# Tuning a minibinder against a Flavobacteriaceae protein

The target is an organic solvent tolerance-like N-terminal domain-containing protein from Flavobacteriaceae.

Target sequence: MKYFTLIITLISINSNQKTDKLNGRYNYLIEDNNFYIQKDKISFNDSVFVFDNKYMPKGKISYGNIVLLENFINADLIISISKDQIKKDTILFYMHDKKSSSANYLDEVVGKGKLIKIK

Starting minibinder: MDLEAILEYAKEAAEEEDDEGLKRNVRILEELVEELKKLDPKDPEAKQIRRAIVFTILAIAARMEDPDEFFARVRAARQ

Here is the predicted structure of the unmutated complex.
């Protein structure tokens, strides 16, 4: 009984800490002047993301100075998320071409969108 | 949406620019369009494929030298 109570307390303390990573399920929305909003659902689980849509790519999440989503199918299209966004219920993101001729491809934005947490 | 017209333009652009990344993305678009043709338009899977097609169009546009012309063609094909 004491160990169970202590474990619950430790879990509660840990759950009050700042979250350093993306977690849970979001509505994925790309808004583009040439298209209506692209809508889908995306889930973050550890260092991997998946869409509910099996035809949408899945990929990995890299947590550095900027959070990067690198899909396994269209590897040249990278999604970036500033670290200050990852705790928000509405997360703004940018898209980049990894093979841009710019010295740093993250300086070139080719698209943008948002993630809206599903509660 | 006239997906065949969009695909044909993207193929031409990829060959003209001679860019392997763009060619790969166009091949992905072609495969999705072919899969969509096999399905009843009301099939829930067809909806998923159409969403993946939009994503792939964005990936193509992101890599093109003149994405504005491509987007103009996409808008025209939507009617």
């Amino acid at each position: 009984m004491k160990y169970f109570t202590l474990i619950i307390t430790l879990i509660s303390i840990n759950s009050n800490q700042k979250t350093d990573k993306l977690n849970g399920r979001y509505n994925y929305l790309i808004e583009d002047n040439n298209f209506y909003i692209q809508k889908d659902k995306i889930s973050f689980n550890d260092s991997v993301f998946v869409f509910d849509n099996k035809y949408m790519p899945k990929g990995k999440i890299s947590y550095g100075n900027i959070v990067l989503l690198e899909n396994f199918i269209n590897a040249d299209l990278i999604i970036s998320i500033s670290k200050d966004q990852i705790k928000k219920d509405t997360i703004l993101f940018y898209m980049h071409d990894k093979k841009s001729s710019s010295a740093n491809y993250l300086d070139e934005v080719v698209g943008k969108g948002k993630l809206i947490k599903i509660k | 949406m006239d997906l065949e017209a969009i695909l044909e333009y993207a193929k031409e652009a990829a060959e003209e620019e001679d860019d392997e990344g763009l060619k790969r993305n166009v091949r992905i678009l072609e495969e999705l369009v072919e899969e969509l043709k096999k399905l009843d338009p009301k099939d829930p899977e067809a909806k998923q494929i159409r969403r993946a097609i939009v994503f792939t169009i964005l990936a193509i546009a992101a890599r093109m030298e003149d994405p504005d012309e491509f987007f103009a063609r996409v808008r025209a094909a939507r009617q």

All structures and binding changes here are computational predictions, not measurements.

## Trial 1: R63E

What is your call on R63E: keep, cut, or indifferent?

Result: Cut; predicted binding worsens. R63, on binder helix 3, forms a salt bridge with target D97 and rests against the similarly charged target K99. The variant cannot be placed reliably, but a negative glutamate would plausibly turn the attraction to D97 into repulsion. The starting sequence remains the working design.

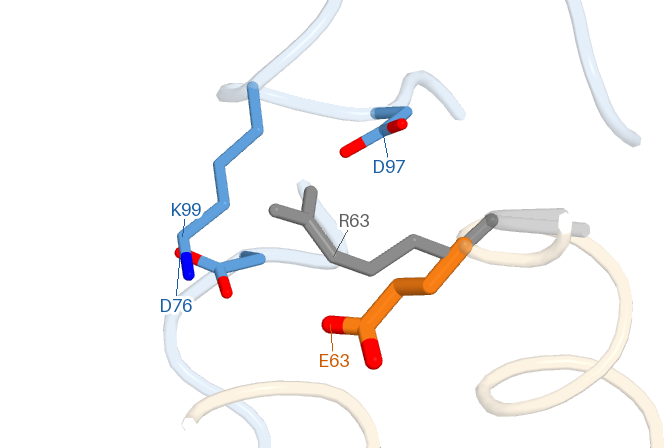
R63E near target D76, D97 and K99, with the old side chain gray, the new one orange and target residues blue. In every panel, a dashed line is a polar contact in that particular model; some don't hold up in repeat predictions, and the text doesn't count them.

## Trial 2: E45F

Does the E45F variant outperform the working design at binding?

Result: No, it is predicted to underperform badly. Binder E45, on helix 3, lies against target K54 and Y55, forming a salt bridge with the lysine and a hydrogen bond with the tyrosine. Phenylalanine can make neither bond, which probably explains the loss, although its own contacts are uncertain.

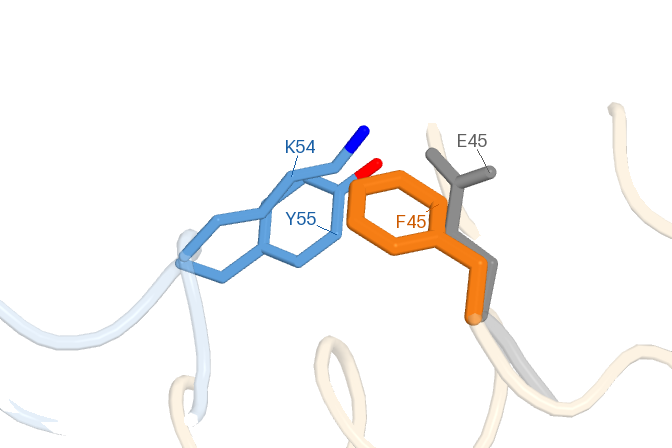
E45F, overlaid on the earlier design's pose, beside target K54 and Y55.

## Trial 3: Q48K

Would you rate Q48K as positive, negative, or null for affinity?

Result: Negative, by prediction. Binder Q48, on helix 3, nestles against target N53 and Y55 and shares a backbone hydrogen bond with N53. No dependable arrangement emerges for lysine, whose length and charge may suit this spot less well than a neutral amide.

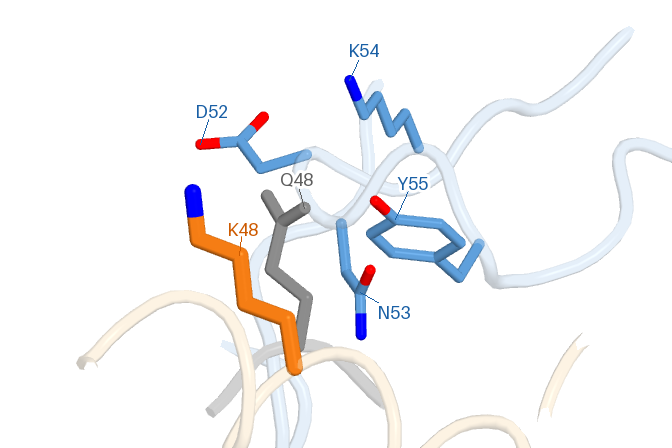
Q48K with target D52, N53, K54 and Y55.

## Trial 4: F71Y

Should F71Y be considered a gain-of-binding variant?

Result: No, modelled binding is about the same. Binder F71, on helix 4, touches target loop residues N34 and F35, while tyrosine retains only the F35 contact. The shared aromatic ring seems sufficient, with no evident benefit from the hydroxyl. F71 stays.

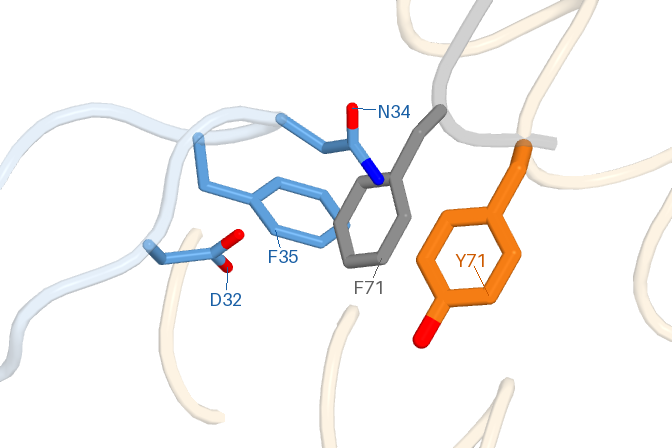
F71Y beside target D32, N34 and F35.

## Trial 5: A59I

Does A59I give better affinity than the working design has?

Result: No, computed affinity is poorer. The methyl group of binder A59, on helix 3, meets L77 on a target strand. The bulkier, branched isoleucine may crowd this contact, though the variant's structure is too uncertain to show it.

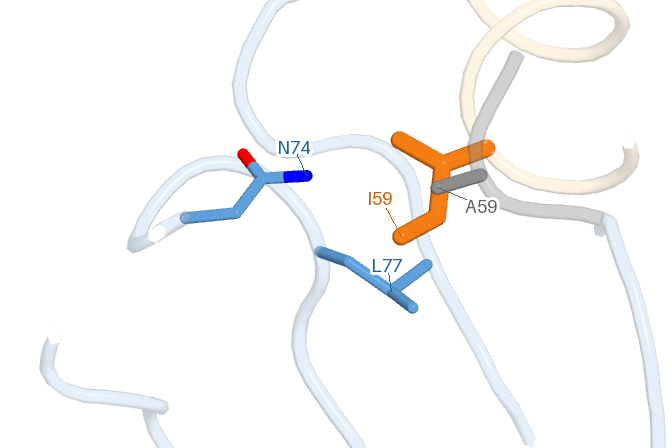
A59I near target N74 and L77.

## Trial 6: I49R

How would you call I49R: keep, cut, or indifferent?

Result: Cut; predicted binding worsens sharply. Binder I49, on helix 3, offers a hydrophobic surface to target Y55. The arginine variant finds no convincing fit, perhaps because a long, charged side chain cannot reproduce that compact packing.

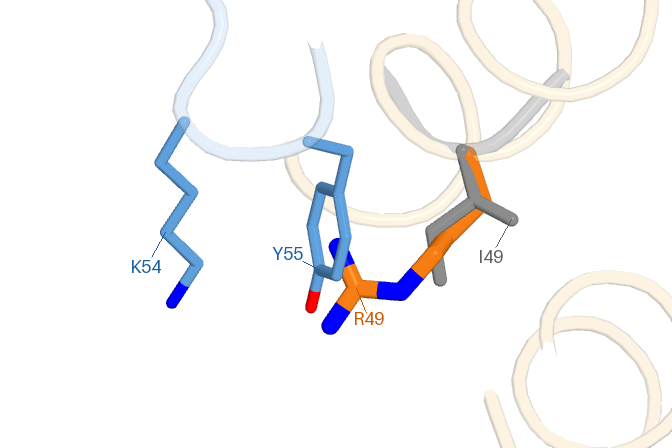
I49R, overlaid on the earlier design's pose, with target K54 and Y55.

## Trial 7: R63K

Does the R63K variant outperform the working design at binding?

Result: Yes, it is predicted to outperform. Binder K63 preserves the salt bridge to target D97, adds another to target D76, and no longer presses against target K99. Elsewhere, binder V74 and R75 lose packing against target F35 and N34, respectively.

Together with R63E, this suggests that the site favors a positive charge, with lysine better placed to reach both aspartates. R63K enters the working design.

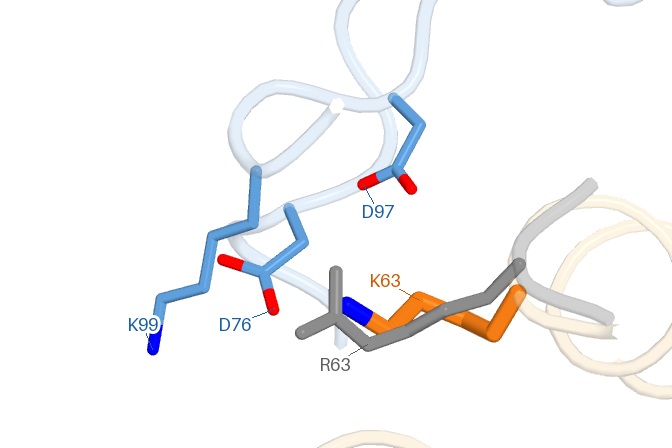
R63K among target D76, D97 and K99.

## Trial 8: Q48G

Is Q48G positive, negative, or null for affinity?

Result: Strongly negative, the model predicts. Glycine removes the binder side chain that lies against target N53 and Y55, and its flexibility may also weaken helix 3. The variant's placement is unresolved, but the losses with both lysine and glycine suggest that glutamine's size and polarity matter.

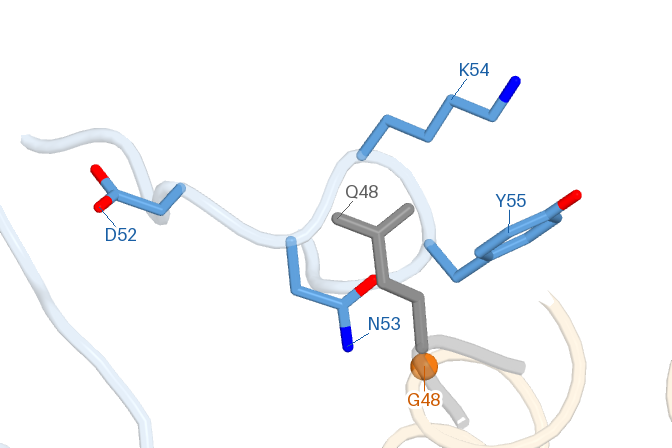
Q48G near target D52, N53, K54 and Y55.

## Trial 9: R51Q

Should R51Q count as a gain-of-binding variant?

Result: Yes, the predicted gain is large. Like arginine, binder Q51 on helix 3 has a backbone hydrogen bond with target Q38 and bonds to the backbone of target K39, but its packing shifts from K39 to Q38.

Binder F55 and L58 now reach target M95, giving up target Q38 and I30 respectively, and binder A62 meets target D97. The shorter, neutral side chain may let the whole helix settle more favorably. The working design becomes R51Q+R63K.

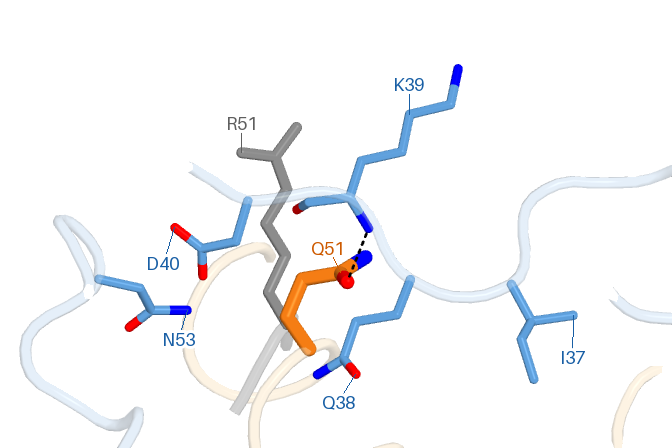
R51Q with target Q38, K39, D40 and N53.

## Trial 10: A62H

Does A62H improve on the working design's affinity?

Result: No, expected affinity is far poorer. Binder A62, on helix 3, fits against target D97 and V110. Histidine still touches V110 and gains a hydrogen bond to its backbone, but loses D97. Binder F71 also leaves target V110, and binder D19 approaches the like charge of target D76. The larger ring seems to disturb more than its new bond repays.

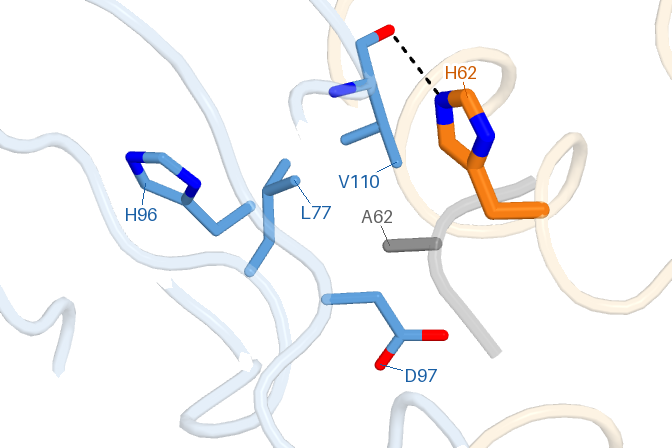
A62H among target L77, H96, D97 and V110.

## Trial 11: L58H

What is your verdict on L58H: keep, cut, or indifferent?

Result: Keep; predicted binding improves. On binder helix 3, histidine touches target M95 and V110 just as leucine does, so these contacts do not explain the gain.

Changes elsewhere may contribute. Binder N25 gains packing with target N74 and a hydrogen bond to the backbone of target A75. Binder Q51 trades its bond with target Q38 for one with target N53, and binder K63 is no longer near the positive target K99. The working design becomes R51Q+L58H+R63K.

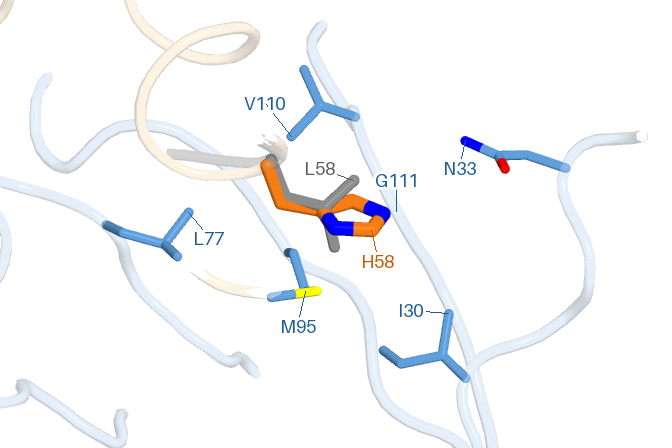
L58H with target I30, L77, M95 and V110.

## Trial 12: A52K

Does the A52K variant outperform the working design at binding?

Result: No, it falls far behind in the prediction. Binder A52, on helix 3, tucks against target Y55. The model cannot settle on a fit for the variant, and a reasonable inference is that this space is too tight for a long, charged side chain.

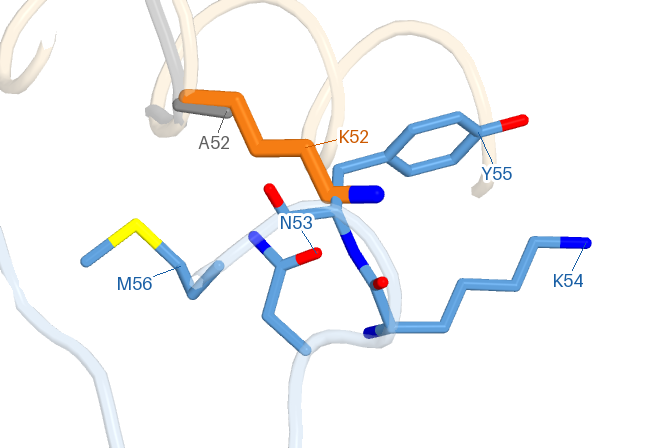
A52K, overlaid on the earlier design's pose, near target N53, K54, Y55 and M56.

## Trial 13: I49H

How would you rate I49H for affinity: positive, negative, or null?

Result: Very negative, as computed. The substitution replaces binder I49, which rests on target Y55, and leaves the bound arrangement in doubt. Histidine and arginine both fare badly here, suggesting that this position favors a nonpolar side chain.

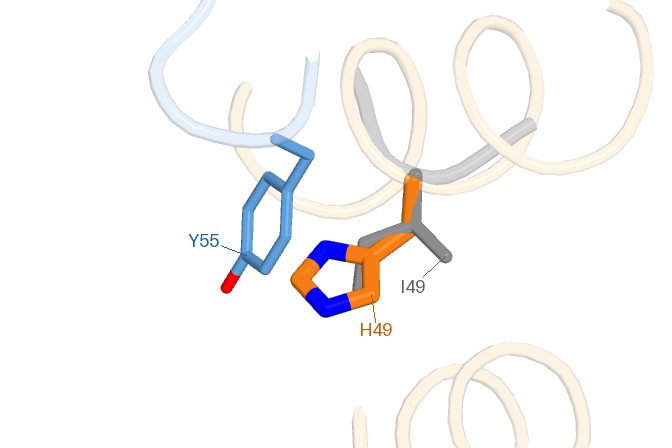
I49H, overlaid on the earlier design's pose, beside target Y55.

## Trial 14: R24E

Should R24E be considered a gain-of-binding variant?

Result: No, it suffers a large loss of predicted binding. Binder R24, on helix 2, pairs with target D76 in the starting design, but in the working design it donates a hydrogen bond to the backbone of target I73. Glutamate only grazes I73. Its carboxylate cannot donate such a bond, which likely contributes to the loss.

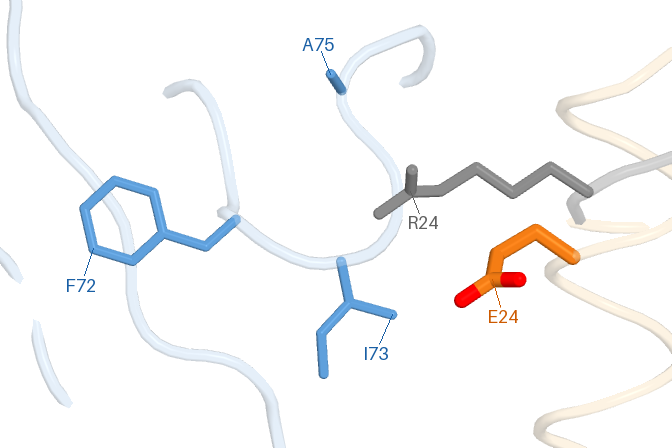
R24E near target F72, I73 and A75.

## Trial 15: L32R

Does L32R give better affinity than the working design has?

Result: No, modelled affinity is much poorer. Binder L32, on helix 2, scarcely reaches target Y55, whereas arginine lies against it. However, binder N25 loses its packing and hydrogen bond with target A75 and bonds to target N74 instead. Binder Q51 switches its bond from target N53 back to Q38, and binder D19 nears the negative target D76. These shifts may outweigh the added contact.

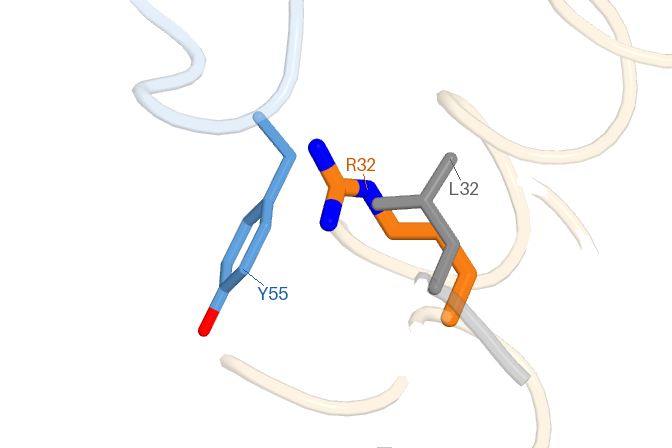
L32R beside target Y55.

## Trial 16: N25F

What is your call on N25F: keep, cut, or indifferent?

Result: Cut; predicted binding drops steeply. Binder N25, on helix 2, sits against target N74 and A75 and hydrogen bonds to the A75 backbone. The variant yields no trustworthy complex, possibly because phenylalanine adds bulk while removing the amide that suits this loop.

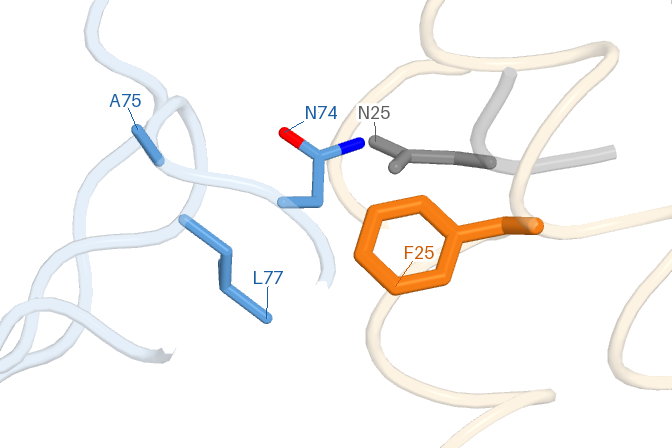
N25F with target N74, A75 and L77.

## What this target wants from a binder

The best design overall is R51Q+L58H+R63K. It is predicted to bind far better than the starting design, and its interface is modelled with confidence.

Final sequence: MDLEAILEYAKEAAEEEDDEGLKRNVRILEELVEELKKLDPKDPEAKQIRQAIVFTIHAIAAKMEDPDEFFARVRAARQ

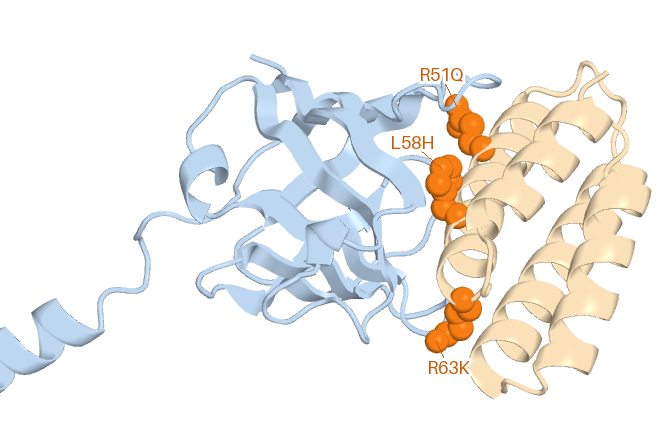
The whole final complex, with the target pale blue, the binder pale orange and the R51Q+L58H+R63K side chains as orange spheres.

Binder helix 3 carries most of the interface. Around target N53, K54 and Y55, the predictions favor an acidic E45, a neutral amide at Q48, a hydrophobic I49 and a small A52. They prefer glutamine to arginine at binder position 51, histidine to leucine at 58, and lysine at 63 to pair with target D76 and D97. Alanine does better than the larger residues tried at binder positions 59 and 62. Binder F55 covers a largely hydrophobic patch including target M56, P57, L77 and M95, though no trial tests it.

On binder helix 2, the predictions favor R24 and N25, polar side chains able to bond with the target's loop backbone. On helix 4, either phenylalanine or tyrosine at position 71 serves against target F35.

The predictions argue against enlarging the buried alanines at binder positions 52, 59 and 62, making 24 or 63 acidic, making 49 polar, and replacing the hydrogen-bonding side chains at 25 or 45 with phenylalanine. They also favor judging each substitution across the whole interface, since A62H and L32R each add a local interaction yet sharply reduce predicted binding.